Binder variants against a bacterial FERM domain-containing protein

The target is a FERM domain-containing protein from bacteria.

Target sequence: MDHDIELRFQKLKTHLELTFGEGMDLQAMLFLIGVNELGLGYKNFSKQEKTDLFHIAICTLLEPYGYYEFEGRDEESWPHFKLLKTLPPLEHREQQHLMKQSMLDYFIANDYYSEQA

Starting binder: SELAELLGMSDEEIAKYEGLDEEGAKKLYKELQAEGIDMTYEEFEKKAQLVSLLAAVFGASEEENQ

The two are predicted to dock like this:
């Protein structure tokens, strides 16, 4: 049942934990991506802002896959996206796989992570 | 659950968004309209996809916690 993605994702997780500390699971990575894309630095976010950060992260991750298109930032610097197409009905595990792959692509494409030894 | 608290939704509500095909999405939207929700179907589709993906992400985190 092992996939190349699971091994690659665990290596990414370990790498990020060296920088950001333990507990860098999918939720934490998604939050980190959202904060990075907002670009306002780390602060105490409200519950609604945390929800919006998760949404921003998902849109950012899936934009290269054709599901979202960036539309610009509002007056408060929050990025906004247009939904271009919906995902097919995926099983829970398939959605998790998609998230892991998109995160690998994100960190590699932005030069935050390299898979070379 | 942590996701339920974050979204201000019950676990039962979140579960309604999992595994939706086109027919299921239309049915859920009609149910929400009957409850007084004020959003377009396009806005609903955006929310539904994000809630479903977040459920997968938070479920993976819970799995790692054992």

All structures and binding effects described here are computed predictions that only experiments could confirm.

1. If the binder's glutamate 45 is changed to glutamine, does binding suffer? Result: No, it is predicted to hold steady. Both side chains rest against target Thr86 from the binder's helix 4, and removing the negative charge makes no clear difference here. The starting design remains the running best.

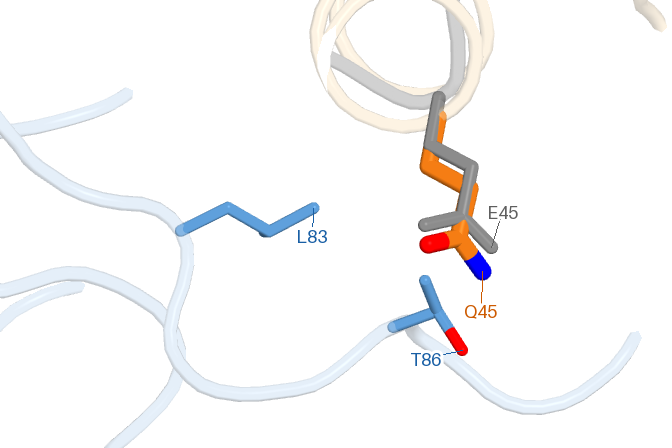
Binder glutamate 45 (gray) to glutamine (orange), with target Leu83 and Thr86 in blue. In every panel, a dashed line is a polar contact in that particular model; the text goes by what most predictions agree on, which may be fewer bonds.

2. How does glycine 59 to alanine alter the interaction? Result: The predicted interaction is enhanced. Either residue only grazes target His92 and Gln96, but binder Glu18 gains packing and a hydrogen bond with His92, and binder Asp21 settles against target Pro89. Alanine favors helices more than glycine does, so it may help by steadying helix 4. Ala59 is carried forward.

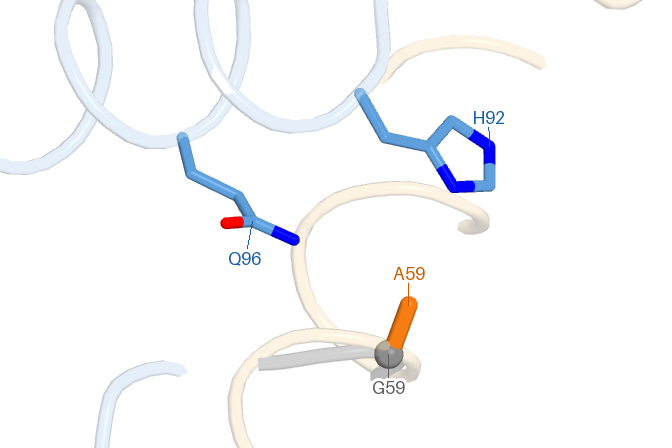
Binder glycine 59 to alanine, with target His92 and Gln96.

3. Is binding enhanced by alanine 60 to lysine? Result: No, modelled binding is essentially unaltered. Ala60 in helix 4 sits against target Leu26 and Gln96, which lysine merely brushes. Binder Glu2 and Ser61 lose their hydrogen bonds to target Gln27 and Asp25, respectively, while binder Leu6 gains contact with target Thr51, perhaps in compensation. Ala60 stays.

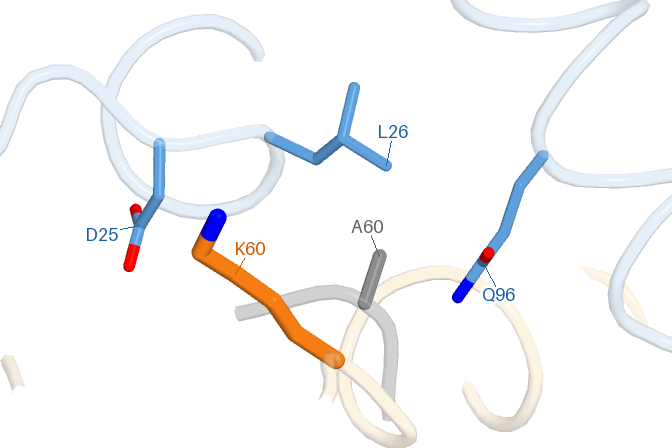
Binder alanine 60 to lysine, with target Asp25, Leu26 and Gln96.

4. Is phenylalanine 58 to isoleucine a cause for worry? Result: Yes, binding is predicted to worsen greatly. The Phe58 ring in helix 4 lies against target Gln27 and Phe54, whereas the isoleucine variant cannot be placed reliably on the target. Hydrophobicity alone seems insufficient here, and the ring's shape probably matters. Phe58 stays.

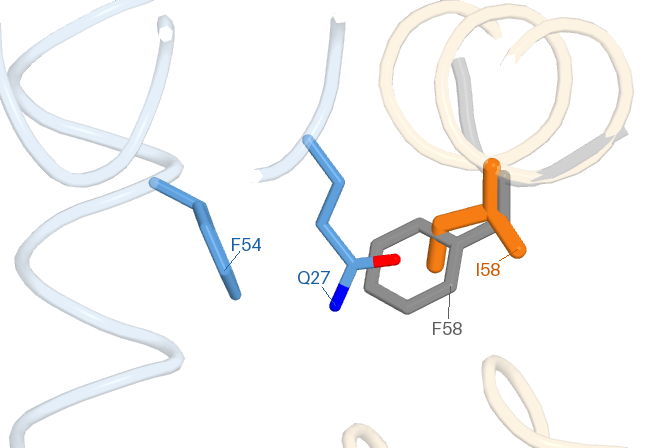
Binder phenylalanine 58 to isoleucine, with target Gln27 and Phe54.

5. Does leucine 53 to lysine make the binder stickier? Result: No, it is expected to be far less sticky. Leu53 in helix 4 nestles among target Ile58, Leu87 and Gln95. With lysine, no dependable bound structure emerges, plausibly because burying a charge in this largely nonpolar patch is costly. Leu53 stays.

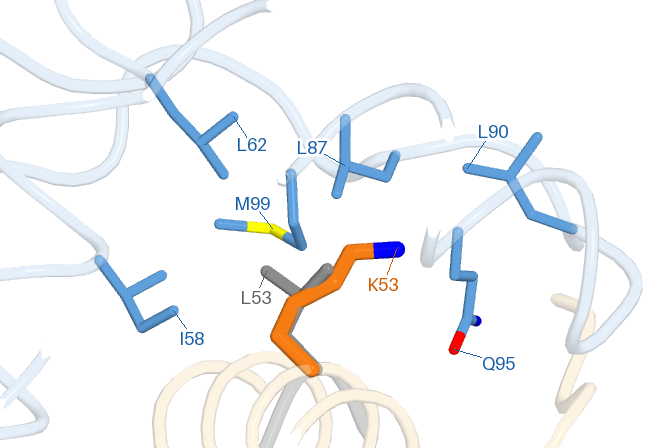
Binder leucine 53 to lysine, with target residues including Ile58, Leu87 and Gln95.

6. If phenylalanine 58 is changed to asparagine, does binding suffer? Result: Yes, predicted binding suffers. The small polar side chain gives up the ring's contact with target Phe54 and scarcely reaches target Gln27. Binder Glu2 also loses its hydrogen bond to Gln27, although binder Leu6 picks up target Lys50. As with isoleucine, the missing aromatic surface is a likely cause, and Phe58 is kept.

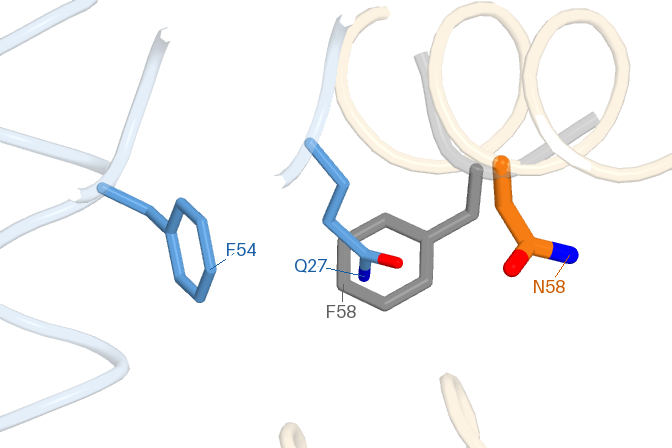
Binder phenylalanine 58 to asparagine, with target Gln27 and Phe54.

7. With Ala59 now present, how does glutamate 45 to glutamine alter the interaction? Result: The computed interaction is enhanced. The neutral amide leans on target Thr86 just as the acid does, so the contacts do not explain why this outcome differs from variant 1. A substitution's value may depend on the rest of the design. Gln45 joins the running best.

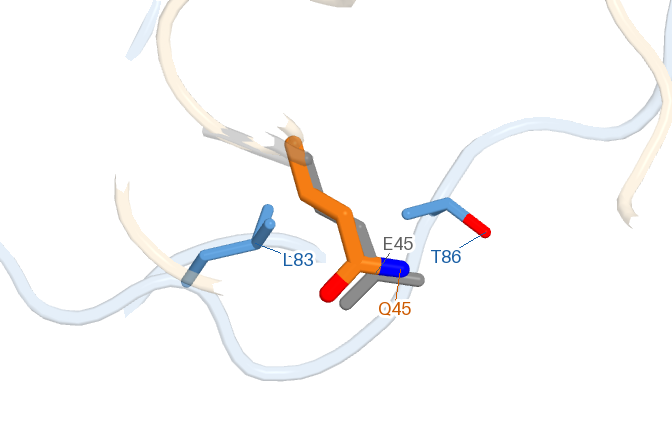
Binder glutamate 45 to glutamine, with target Leu83 and Thr86.

8. Is binding enhanced by leucine 50 to methionine? Result: Yes, predicted binding is enhanced. In the running best, Leu50 in helix 4 contacts target His55, while methionine reaches target Ile58 as well. Its longer, unbranched side chain may adapt better to this surface while remaining nonpolar. Met50 is carried forward.

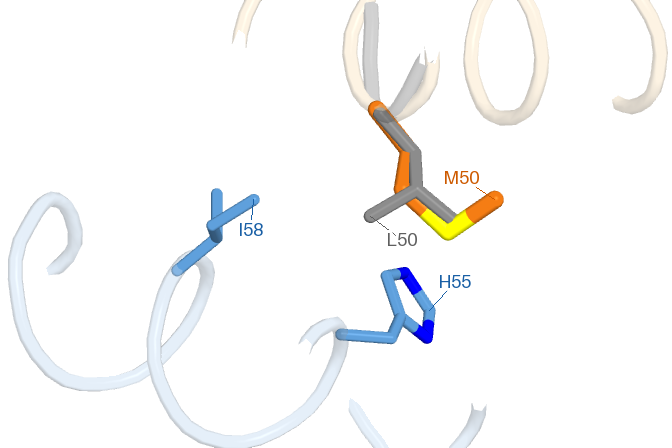
Binder leucine 50 to methionine, with target His55 and Ile58.

9. Should we worry about glutamate 2 to leucine? Result: Yes, binding is predicted to worsen sharply. Glu2 in helix 1 hydrogen-bonds to target Gln27, while leucine finds no lasting partner. Binder Lys46 loses its bond to the backbone of target Phe81, and binder Leu6 gains contact with target Thr51. Variant 3 loses the Gln27 bond without harm, so that loss alone is unlikely to explain the drop. Glu2 stays.

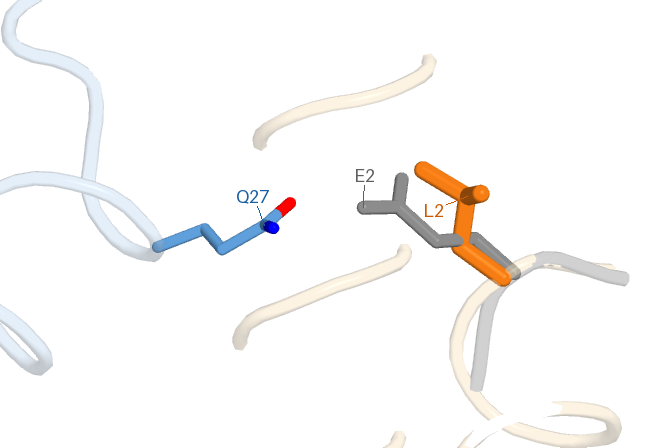
Binder glutamate 2 to leucine, with target Gln27.

10. Does alanine 56 to leucine make the binder stickier? Result: No, it is modelled as much less sticky. Ala56 in helix 4 fits against target His92 and Gln95, and its backbone hydrogen-bonds to target Gln96. Leucine touches the same residues but loses that bond. Binder Glu18 and Ser52 lose their bonds to His92 and Gln95, respectively, and binder Leu53 parts from Gln95, suggesting that the bulk displaces neighbors. Ala56 stays.

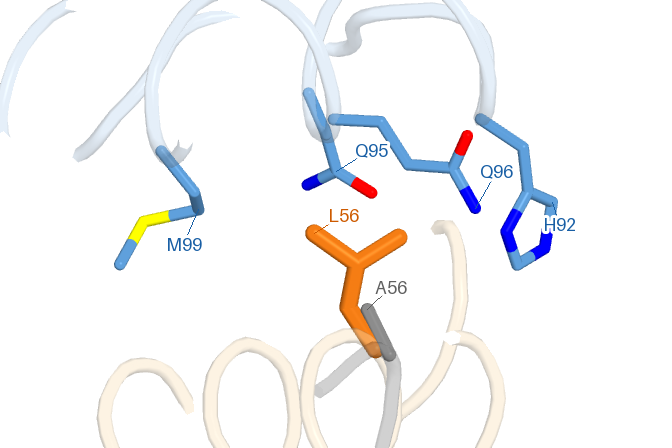
Binder alanine 56 to leucine, with target His92, Gln95, Gln96 and Met99.

11. If leucine 20 is changed to tyrosine, does binding suffer? Result: Yes, predicted binding suffers badly. This binder loop position only skims target Pro89 with either side chain, so the contacts offer no explanation. The larger ring might disturb the loop itself. Leu20 stays.

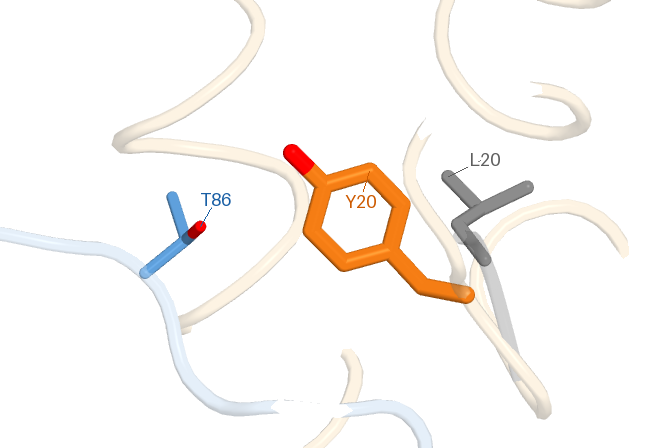
Binder leucine 20 to tyrosine, with target Thr86.

12. How does glutamate 64 to threonine alter the interaction? Result: The modelled interaction is diminished. Glu64, late in helix 4, rests against target Asp25 although both are negative. Threonine removes that like-charge pairing but holds no stable contact, and binder Ser61 loses its hydrogen bond to the backbone of target Gln27. These losses may outweigh any relief from repulsion. Glu64 stays.

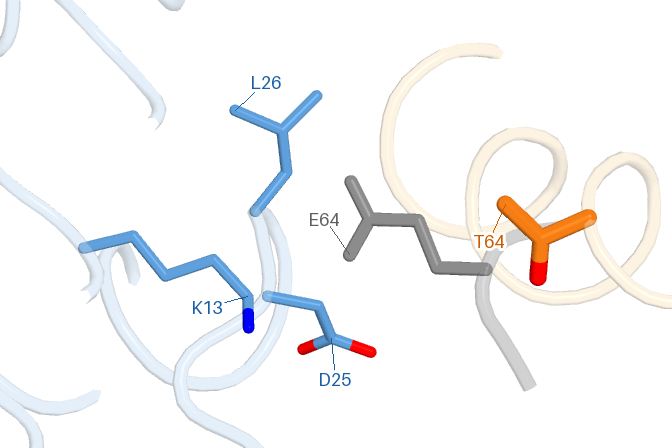
Binder glutamate 64 to threonine, with target Lys13, Asp25 and Leu26.

13. Is binding enhanced by returning glutamine 45 to glutamate? Result: No, computed binding is diminished. Contact with target Thr86 persists, while binder Lys46 loses its bond to the backbone of target Phe81. The outcome agrees with variant 7, suggesting that the neutral amide is preferable once Ala59 is present. Gln45 is kept.

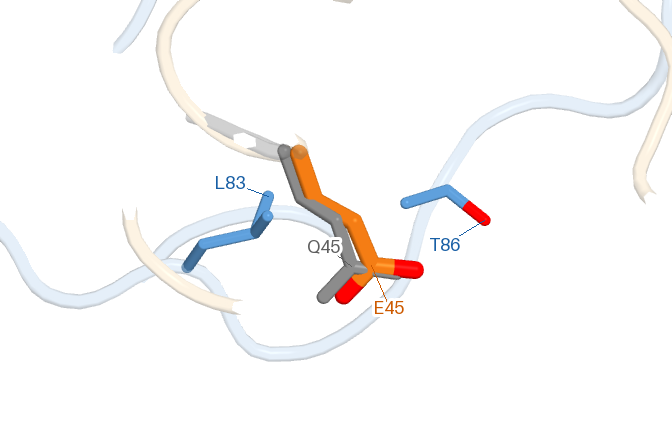
Binder glutamine 45 to glutamate, with target Leu83 and Thr86.

14. Is lysine 46 to valine a cause for worry? Result: No, it is predicted to enhance binding. Valine in helix 4 gives up lysine's hydrogen bond to the backbone of target Phe81 but stays against target Leu83, and binder Met50 gains contact with target Thr51. A compact nonpolar side chain may suit Leu83 better, and the bond appears dispensable. Val46 joins the running best.

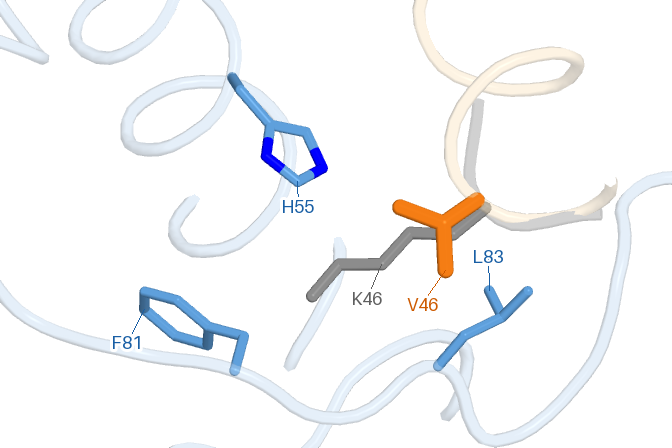
Binder lysine 46 to valine, with target His55, Phe81 and Leu83.

15. Does alanine 56 to glutamine make the binder stickier? Result: No, it is expected to be far less sticky. Glutamine still meets target His92 and Gln95 and adds a hydrogen bond to His92, but the backbone bond to target Gln96 goes, as does binder Glu18's hold on His92. Binder Met50 shifts from target Thr51 to Ile58, and the backbone of binder Leu6 bonds to Thr51. Taken with leucine, this points to size as the problem. Ala56 stays.

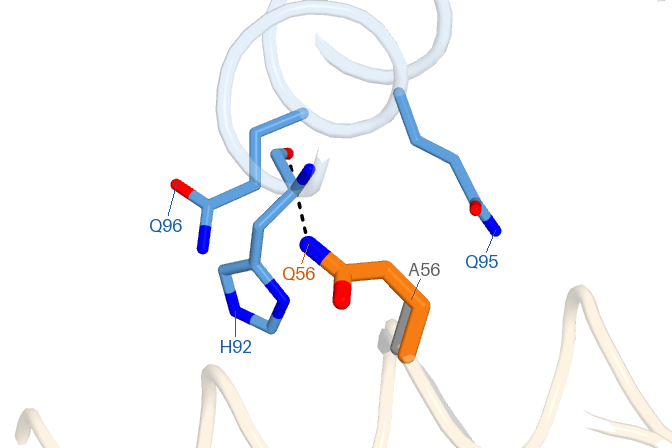
Binder alanine 56 to glutamine, with target His92, Gln95 and Gln96.

16. If serine 61 is changed to glutamine, does binding suffer? Result: Yes, modelled binding suffers. Ser61 in helix 4 hydrogen-bonds to target Asp25 and to the backbone of target Gln27. Glutamine bonds to Asp25 and lies against it but misses Gln27, so the short serine probably fits the spacing better. Ser61 stays.

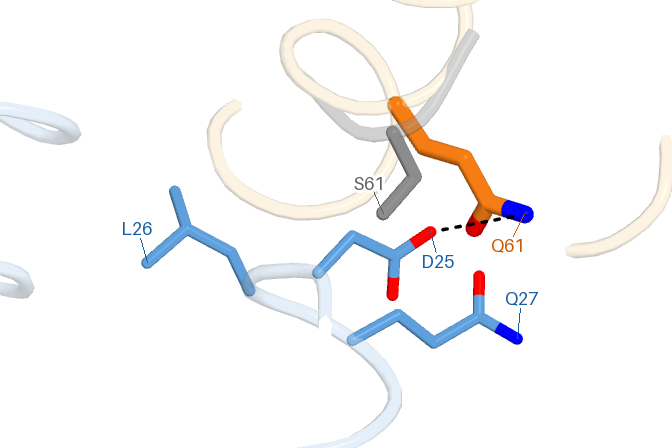
Binder serine 61 to glutamine, with target Asp25, Leu26 and Gln27.

17. How does glutamate 5 to aspartate alter the interaction? Result: It leaves the predicted interaction about the same. The backbone of Glu5 in helix 1 hydrogen-bonds to target Lys47, whereas aspartate, shorter but equally charged, makes only glancing contact. That bond seems to contribute little. The running best keeps Glu5.

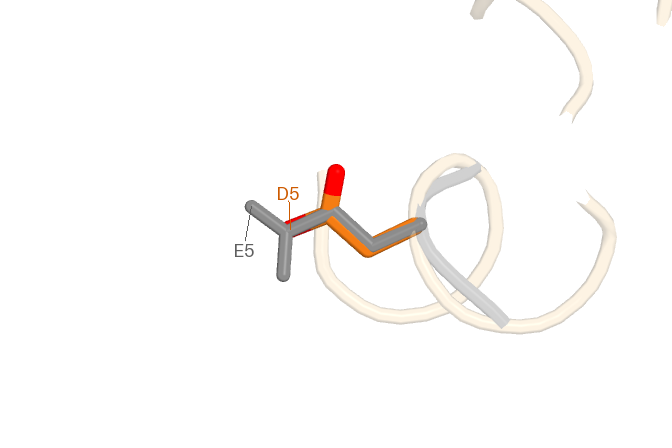
Binder glutamate 5 to aspartate, with no target residue near enough to draw.

18. Is binding enhanced by valine 57 to phenylalanine? Result: No, predicted binding is greatly diminished. Val57 in helix 4 sits among target Leu26, Gln27, Leu30 and Met99, and the ring trades Leu26 and Gln27 for target Ile58, Leu61 and Met103. Binder Leu53, Ala60 and Asn65 gain contacts, but binder Glu18 leaves target His92 and binder Met50 leaves target Thr51. The ring may force a poorer overall fit despite the new contacts. Val57 stays.

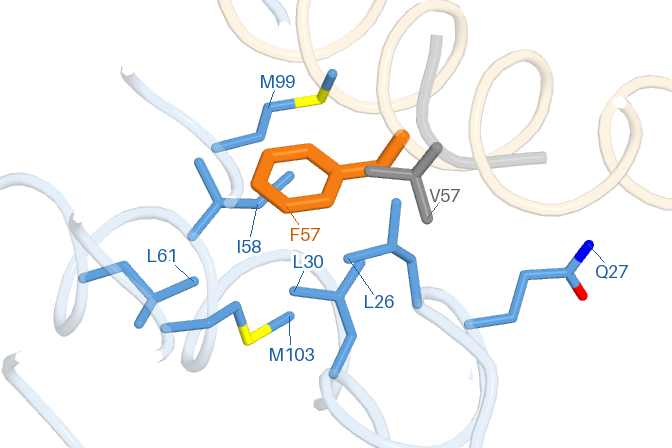
Binder valine 57 to phenylalanine, with target Leu26, Gln27, Leu30, Ile58, Leu61, Met99 and Met103.

19. Should we worry about methionine 50 to proline? Result: Yes, binding is predicted to worsen severely. Proline still touches target His55 but not target Thr51, and binder Gln49 loses contact with target Thr86. Lacking a backbone amide hydrogen, proline probably distorts helix 4. Met50 stays.

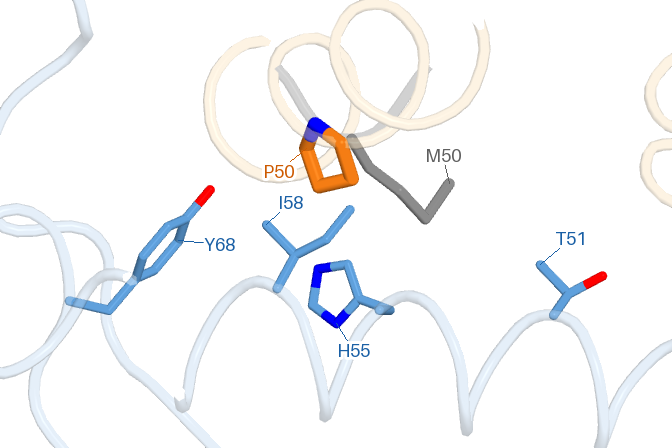
Binder methionine 50 to proline, with target Thr51, His55, Ile58 and Tyr68.

The best design overall is variant 14, which combines glutamate 45 to glutamine, lysine 46 to valine, leucine 50 to methionine and glycine 59 to alanine. It is predicted to bind far better than the starting design, and its interface is modelled with confidence.

Final binder: SELAELLGMSDEEIAKYEGLDEEGAKKLYKELQAEGIDMTYEEFQVKAQMVSLLAAVFAASEEENQ

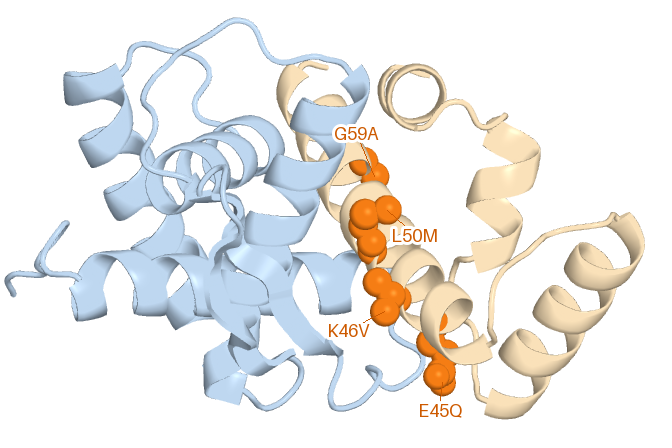
The final complex, with the target pale blue, the binder pale orange and side chains that differ from the start as orange spheres.

The predictions favor a binder whose helix 4 carries the interface with closely fitted nonpolar side chains. Binder Leu53 and Leu54 cover target Ile58, the compact Val57 sits by target Leu30 and Met99, and the aromatic Phe58 meets target Phe54. They also favor flexible methionine at binder position 50 against target His55, valine at 46 against target Leu83, neutral glutamine at 45 against target Thr86, and alanine at 56 and 59.

Polar binder residues surround this core in the model: Gln49 bonds to target Tyr68 and the Leu87 backbone, Ser52 to target Gln95, Ser61 to target Asp25 and the Gln27 backbone, and Glu18 to target His92. The predictions also favor keeping binder Glu2, Leu20 and Glu64, for less certain reasons. They disfavor added bulk at binder positions 56 and 57, a longer side chain at 61, a positive charge at 53, loss of the ring at 58, and proline at 50.